# A nanobody against a FeoA-like domain

The target was the FeoA-like domain-containing protein of Amedibacterium intestinale: MRADQLKKGEIARIIHIDVEPFLKKRLFFMGVHEGGRIRYIMSSPFYDPLLFMAAGNWLLLRKDIAKQIEVEVGQ

The starting binder was a nanobody: EVQLVESGGGLVQPGGSLRLSCTTSTSVLRLFGVGWYRQAPGKQRELVASIFFGGERIYADSMKGRFTISRDNARNTVFLEMNNLTTEDTAVYYCNALFYTPSRVAFDYWGQGTQVTVSS

Here is the predicted structure of the unmutated complex.
């Protein structure tokens, strides 16, 4: 599933990040990488952007970027 | 560009209280959220608390009950009330703002930090 499909409060493992290379480097610098964890917190009133917690930091992602992050809930 | 100015740090005895302030150069209502992080010497920066545009407040688990985050929209200021302080609360406290526009990937902005020292 994709990160934009997480329910409020769900924690997932990042399986694959299919974003363009500059954005992938930016995410890696923030501690967001394949094998890491991500939690969906809330959205703005307009349902974009989405707020996540990753690597102990707040992470705001556009919905179209969150759709490019494959995640697995559970375990 | 969003500018953040922290104030209210200083020296306090164990059991004491401090109120930190973070004043933003733009309306806090235009920000997705404003929060506080802290970094003690030799440790990683950690979340303390954040307040979001809708008024929702989120605290790190270890801070619940001792710290209170609030905002004054008229003054573009976010406050952190810190009570029952211990030496383990000694750190530089940083204000952080989450800013987003529809045309850009979201940014966070950081203040310069304010030192809090808890010592007898």
């Amino acid at each position: 599933m994709r990160a934009d499909q997480l329910k409020k409060g769900e924690i997932a493992r990042i399986i694959h990040i299919d974003v363009e290379p500059f954005l992938k480097k930016r995410l890696f610098f923030m501690g967001v990488h394949e094998g890491g964890r991500i939690r969906y917190i809330m959205s703005s009133p307009f349902y974009d952007p989405l707020l996540f917690m990753a690597a102990g930091n707040w992470l705001l992602l556009r919905k179209d970027i969150a759709k490019q992050i494959e995640v697995e809930v559970g375990q | 560009e969003v500018q953040l100015v922290e104030s209210g740090g200083g020296l306090v005895q164990p059991g004491g209280s401090l109120r930190l302030s973070c004043t933003t150069s733009t309306s806090v209502l235009r920000l997705f959220g404003v929060g506080w992080y802290r970094q003690a010497p030799g440790k990683q920066r950690e979340l303390v608390a954040s307040i979001f545009f809708g008024g929702e407040r989120i605290y790190a688990d270890s801070m619940k009950g001792r710290f209170t985050i609030s905002r004054d929209n008229a003054r573009n200021t976010v406050f952190l009330e810190m009570n029952n302080l211990t030496t383990e609360d000694t750190a530089v406290y940083y204000c952080n703002a989450l800013f987003y526009t529809p045309s850009r990937v979201a940014f966070d902005y950081w203040g310069q930090g304010t030192q809090v020292t808890v010592s007898s």

The site combined strand residues, including target M42, L51 and N57 to L61, with neighbouring loops and helices. Numbering runs sequentially along each chain, without an antibody scheme. All structures and effects on binding were computed, not measured.

The starting nanobody could not be placed reliably on the target. Each round altered the best design so far, called the parent.

## CDR3 and the target segment from S44 to P49

Round 1 changed Y to V at position 100 and D to S at position 108, both in CDR3, and the predicted consequence was a gain in binding. A defined complex emerged, with V100 against target S44 and P49, while S108 made no lasting contact. Compact valine may have fitted where tyrosine could not, although removing the charge at 108 could also have helped. This design became the parent.

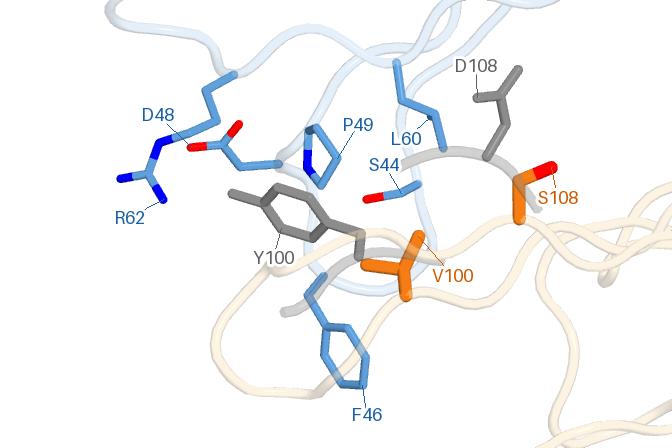
Y to V at 100 and D to S at 108 near target S44 and P49, with old side chains gray, new ones orange and target residues blue. In every panel, a dashed line is a polar contact in that particular model; a bond that most other predictions lack is treated as absent in the text.

In round 2, F to I at position 53, V to D at 100 and R to E at 104 weakened predicted binding. In the parent, F53 of CDR2 lay against target P45, and R104 of CDR3 formed a salt bridge with target D48. The variant had no dependable placement, perhaps because it brought two carboxylates near that aspartate.

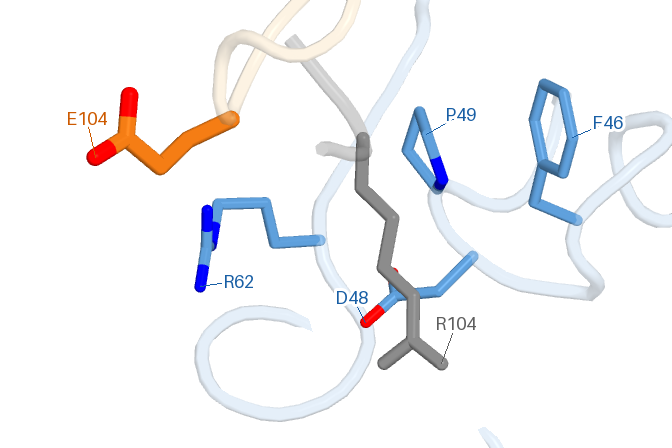
R to E at 104, overlaid on the parent's pose, with target D48 and R62.

## The hydrophobic surface around target M42, L51 and W58

With round 3's F to S at position 52, T to I at 101 and A to Y at 106, modelled binding appeared greatly diminished. F52 of CDR2 had covered target M42, L51 and W58; in CDR3, T101 had grazed target F46 and A106 had met target L60. Serine offered little nonpolar surface and tyrosine needed much more room than alanine, so either might explain why the pose was lost.

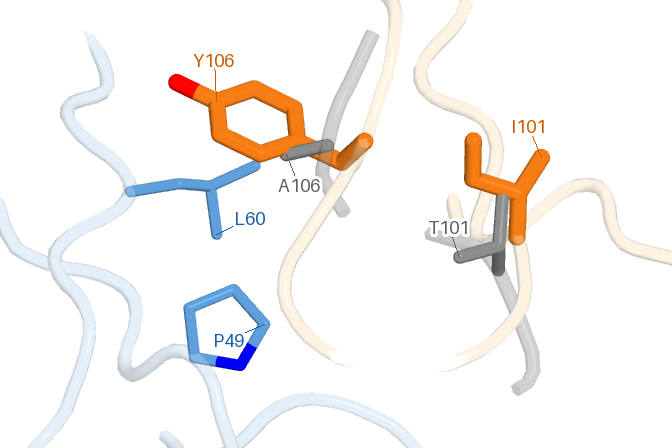
A to Y at 106 and T to I at 101, overlaid on the parent's pose, with target P49 and L60.

In round 4, changing F to Y at position 32, S to N at 50 and F to L at 53 sharply decreased predicted affinity. F32 of CDR1 had nestled among target M42, S44, P45, L51 and L60, and S50 of CDR2 had hydrogen-bonded to target W58. A hydroxyl in those largely nonpolar surroundings, or a longer side chain at 50, may have unsettled the complex.

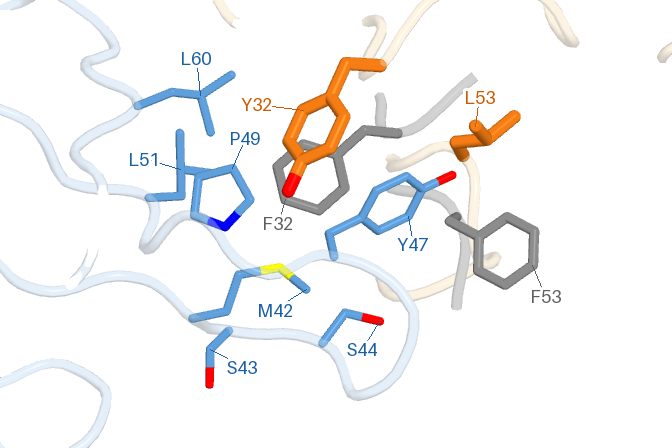
F to Y at 32 and F to L at 53, with target M42, L51 and L60.

Introducing F to I at position 52, F to V at 53 and T to L at 101 in round 5 lowered predicted affinity considerably, leaving the pose uncertain. All three stayed or became hydrophobic, but branched side chains may not have reproduced the broad face that F52 presented to target M42, L51 and W58.

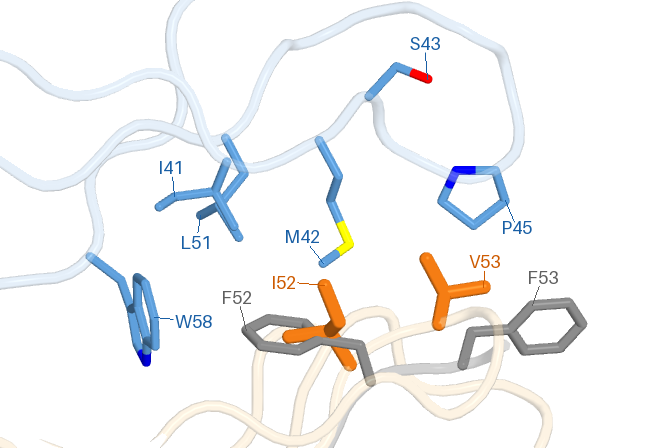
F to I at 52 and F to V at 53, overlaid on the parent's pose, with target M42, P45 and W58.

Round 6 combined I to E at position 58, V to D at 100 and R to E at 104, and the computed result was a loss of binding. Binder I58, in CDR2, had rested on target W58. The substitutions shared with round 2 again accompanied an unresolved complex, consistent with acids being unwelcome near target D48.

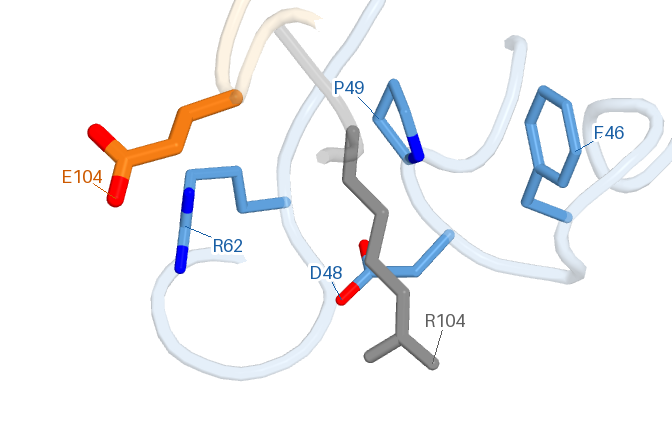
R to E at 104, overlaid on the parent's pose, with target F46, D48 and R62.

In round 7, F to L at position 32 and F to S at 52 greatly weakened predicted binding. Both rings had touched target M42 and L51, and shrinking them together probably left this patch too poorly covered to define a pose.

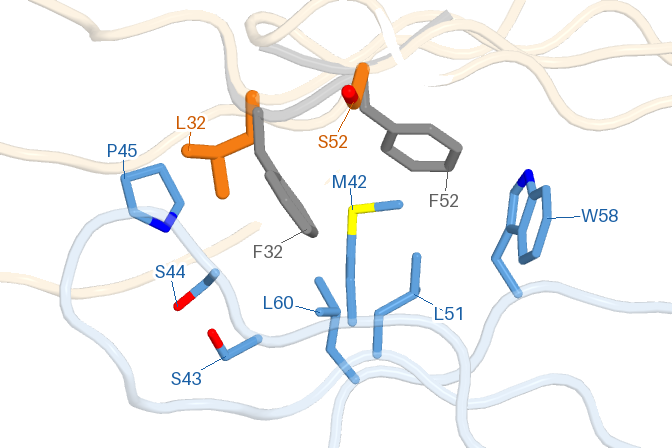
F to L at 32 and F to S at 52, overlaid on the parent's pose, with target M42, L51 and W58.

With S to Y at position 50 and L to I at 98 in round 8, modelled binding appeared much reduced, and no clear pose remained. Both S50 and L98, in CDR3, had touched target W58. Replacing a small hydrogen-bonding residue with a bulky ring was the more drastic change and plausibly crowded the tryptophan.

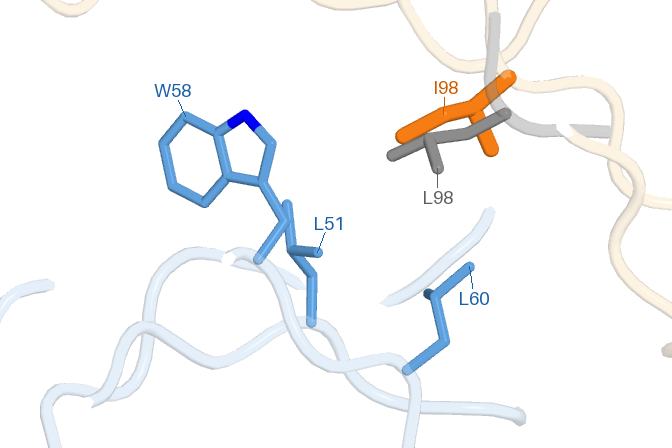
L to I at 98, with target L51, W58 and L60.

Round 9's changes, F to Y at position 32 and V to L at 100, decreased predicted affinity and left the placement in doubt. Each enlarged a residue already touching target S44, suggesting little spare room there.

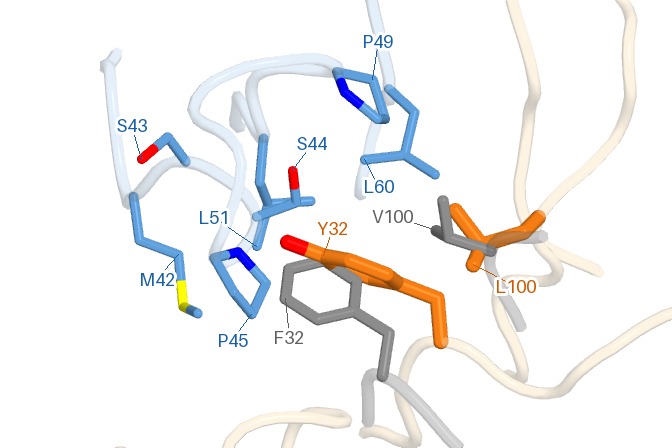
F to Y at 32 and V to L at 100, with target S44, P49 and L51.

Introducing F to M at both positions 32 and 52 in round 10 lowered predicted affinity steeply. Methionine preserved nonpolar character, yet no firm pose survived, hinting that target M42 and L51 were better matched by flat, rigid rings than by flexible chains.

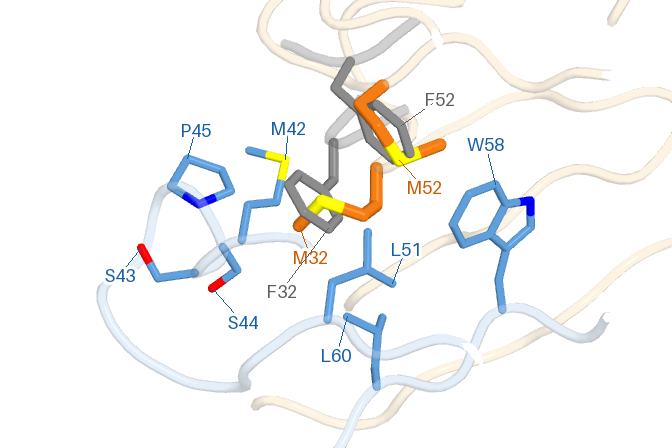
F to M at 32 and 52, with target M42, L51 and W58.

## Charged contacts and their hydrophobic neighbours

Round 11 paired E to L at position 56 with P to T at 102, and the predicted consequence was a large loss of binding. E56 of CDR2 had formed a salt bridge with target K8, and P102 of CDR3 had leaned on target F46. Removing the charge pair or loosening the loop could each account for the ill-defined complex.

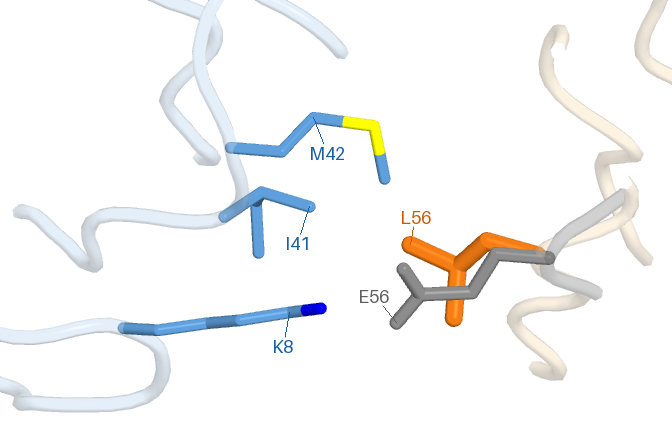
E to L at 56, overlaid on the parent's pose, with target K8, I41 and M42.

In round 12, F to W at position 32, F to R at 52 and I to R at 58 severely weakened predicted binding, and the pose dissolved. Tryptophan may have been too large for the space by target L60, while the arginines put charge where hydrocarbon had met target M42, L51 and W58.

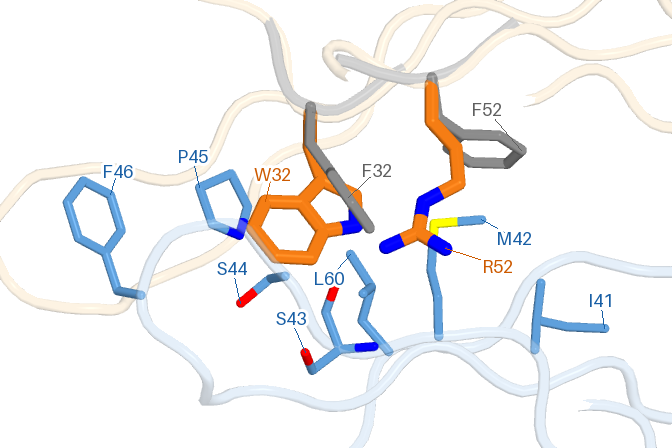
F to W at 32 and F to R at 52, overlaid on the parent's pose, with target I41, M42 and L60.

With round 13's I to K at position 58, L to T at 98 and V to I at 100, modelled binding appeared far poorer. Two nonpolar partners of target W58 became charged or polar, a possible reason the binder could no longer be positioned with confidence.

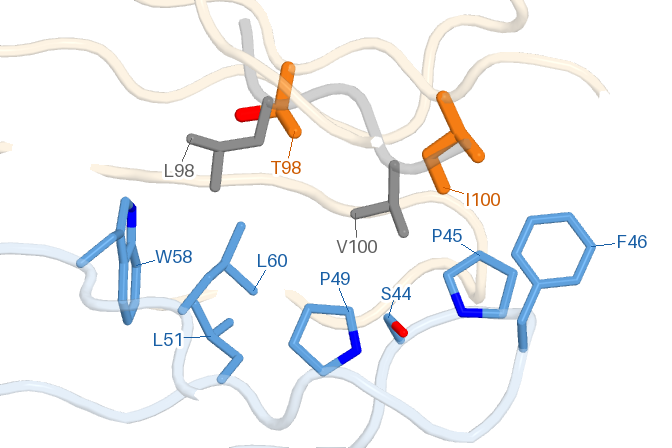
V to I at 100 and L to T at 98, overlaid on the parent's pose, with target P49, W58 and L60.

In round 14, changing F to D at position 32, V to I at 100 and R to F at 104 markedly decreased predicted affinity. Aspartate faced the hydrophobic patch, and phenylalanine could not pair with target D48. Either could have cost the variant its pose.

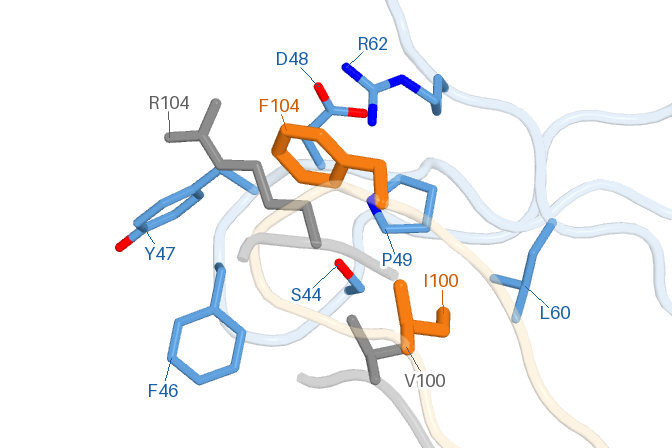
R to F at 104 and V to I at 100, overlaid on the parent's pose, with target D48, P49 and R62.

Introducing F to Y at position 32 and P to V at 102 in round 15 lowered predicted affinity greatly, again without a trustworthy pose. Tyrosine at 32 had now featured in three losing variants, though never alone, and losing the proline beside target F46 may also have mattered.

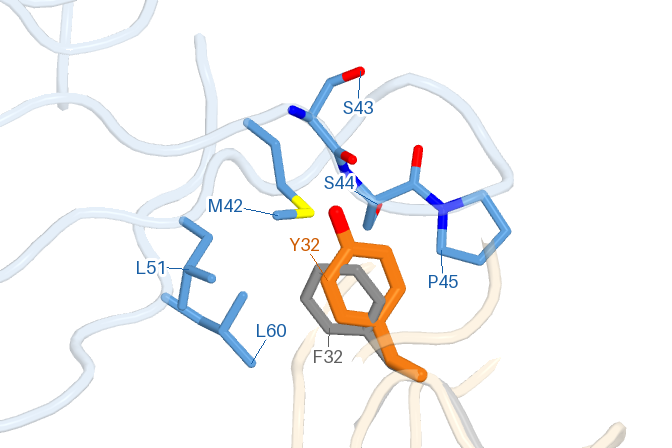
F to Y at 32, overlaid on the parent's pose, with target M42, L51 and L60.

Round 16 combined F to I at position 52 with R to K at 104, and the computed result was a large loss of binding, with no settled complex. Lysine kept the charge that had paired with target D48, so suspicion fell on the missing ring at 52, although arginine's greater reach could also have counted.

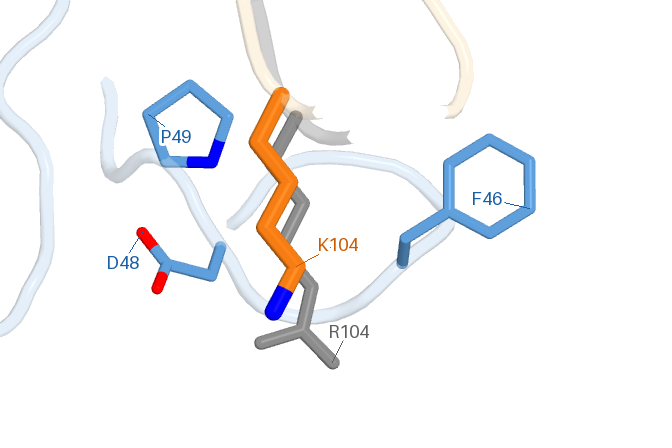
R to K at 104, with target F46, D48 and P49.

## The target strand from N57 to L61

In round 17, G to A at position 33, L to I at 98 and A to S at 106 strengthened predicted binding. The pose shifted. A33 of CDR1 touched target W58, where glycine had made no steady contact, and I98 extended its contacts from target W58 to L59 and L60. S106 exchanged a packing contact for a backbone-to-backbone hydrogen bond with target L60.

Elsewhere, F52 reached target I41 and R104 made a backbone hydrogen bond with target R62, while F32 left target P45 and binder Y37 lost its hold on target W58. A closer fit along the strand may explain the gain, and isoleucine's presence here pointed to the tyrosine as the likelier problem in round 8. This design became the parent.

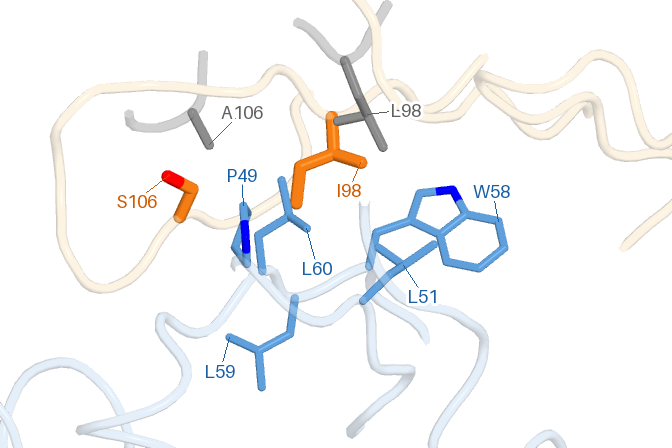
L to I at 98 and A to S at 106, with target W58, L59 and L60.

With V to A at position 34, in CDR1, and F to I at 53 in round 18, modelled binding appeared enhanced. Residue 34 only brushed target W58 before and after, and residue 53 gave up target P45 for a glancing contact with target M42. These contacts did not explain the gain, but S108 acquired a hydrogen bond to target N57, perhaps through a small rearrangement. Both substitutions were kept.

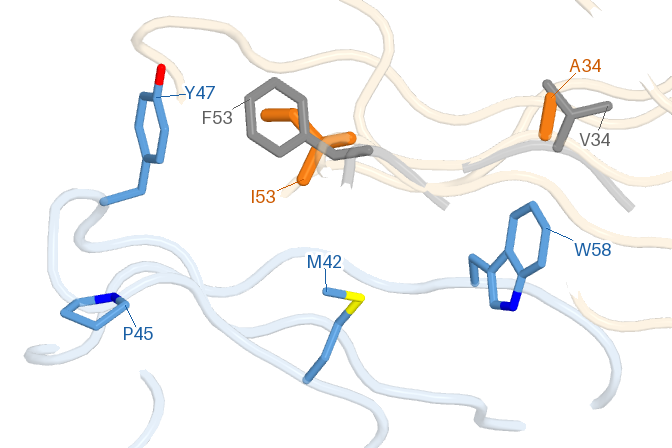
F to I at 53 and V to A at 34, with target M42, P45 and W58.

## The assembled interface

The best design carried the substitutions of rounds 1, 17 and 18: EVQLVESGGGLVQPGGSLRLSCTTSTSVLRLFAAGWYRQAPGKQRELVASIFIGGERIYADSMKGRFTISRDNARNTVFLEMNNLTTEDTAVYYCNAIFVTPSRVSFSYWGQGTQVTVSS

It was predicted to bind far better than the starting nanobody, with moderate confidence in its interface.

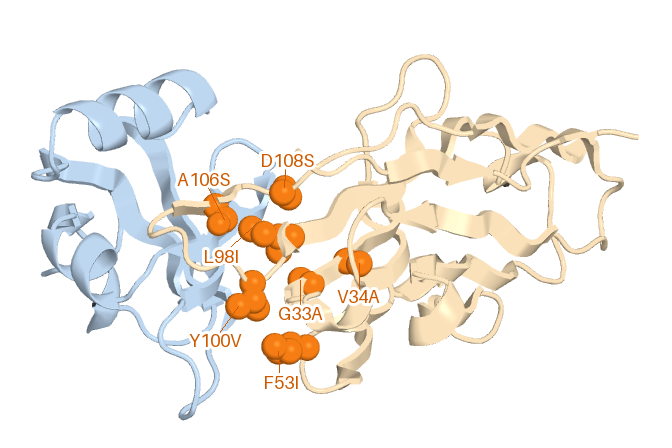
The final complex, with the target pale blue, the binder pale orange and side chains that differ from the start as orange spheres.

The predictions favored a binder that covered the target's hydrophobic surface and hydrogen-bonded along its strand. Binder F32 and F52 shared target M42 and L51, while A33, S50, N96, I98 and S108 surrounded target W58. In CDR3, R104, S106 and S108 made backbone hydrogen bonds with target R62, L60 and W58, respectively, and F107 lay against target L27, M30 and L59. S108 and framework W110 hydrogen-bonded to target N57, and the salt bridge from R104 now went to target E20.

Substitutions were never tested singly, so the preferences remain inferences. The predictions favored phenylalanine at binder positions 32 and 52, small residues at 33, 50, 106 and 108, isoleucine at 98, valine at 100 and arginine at 104. They disfavored replacing either of those rings, even with another hydrophobic residue, placing bulk at 50 or 106, adding charge against the nonpolar surface, and putting acids at 100 and 104.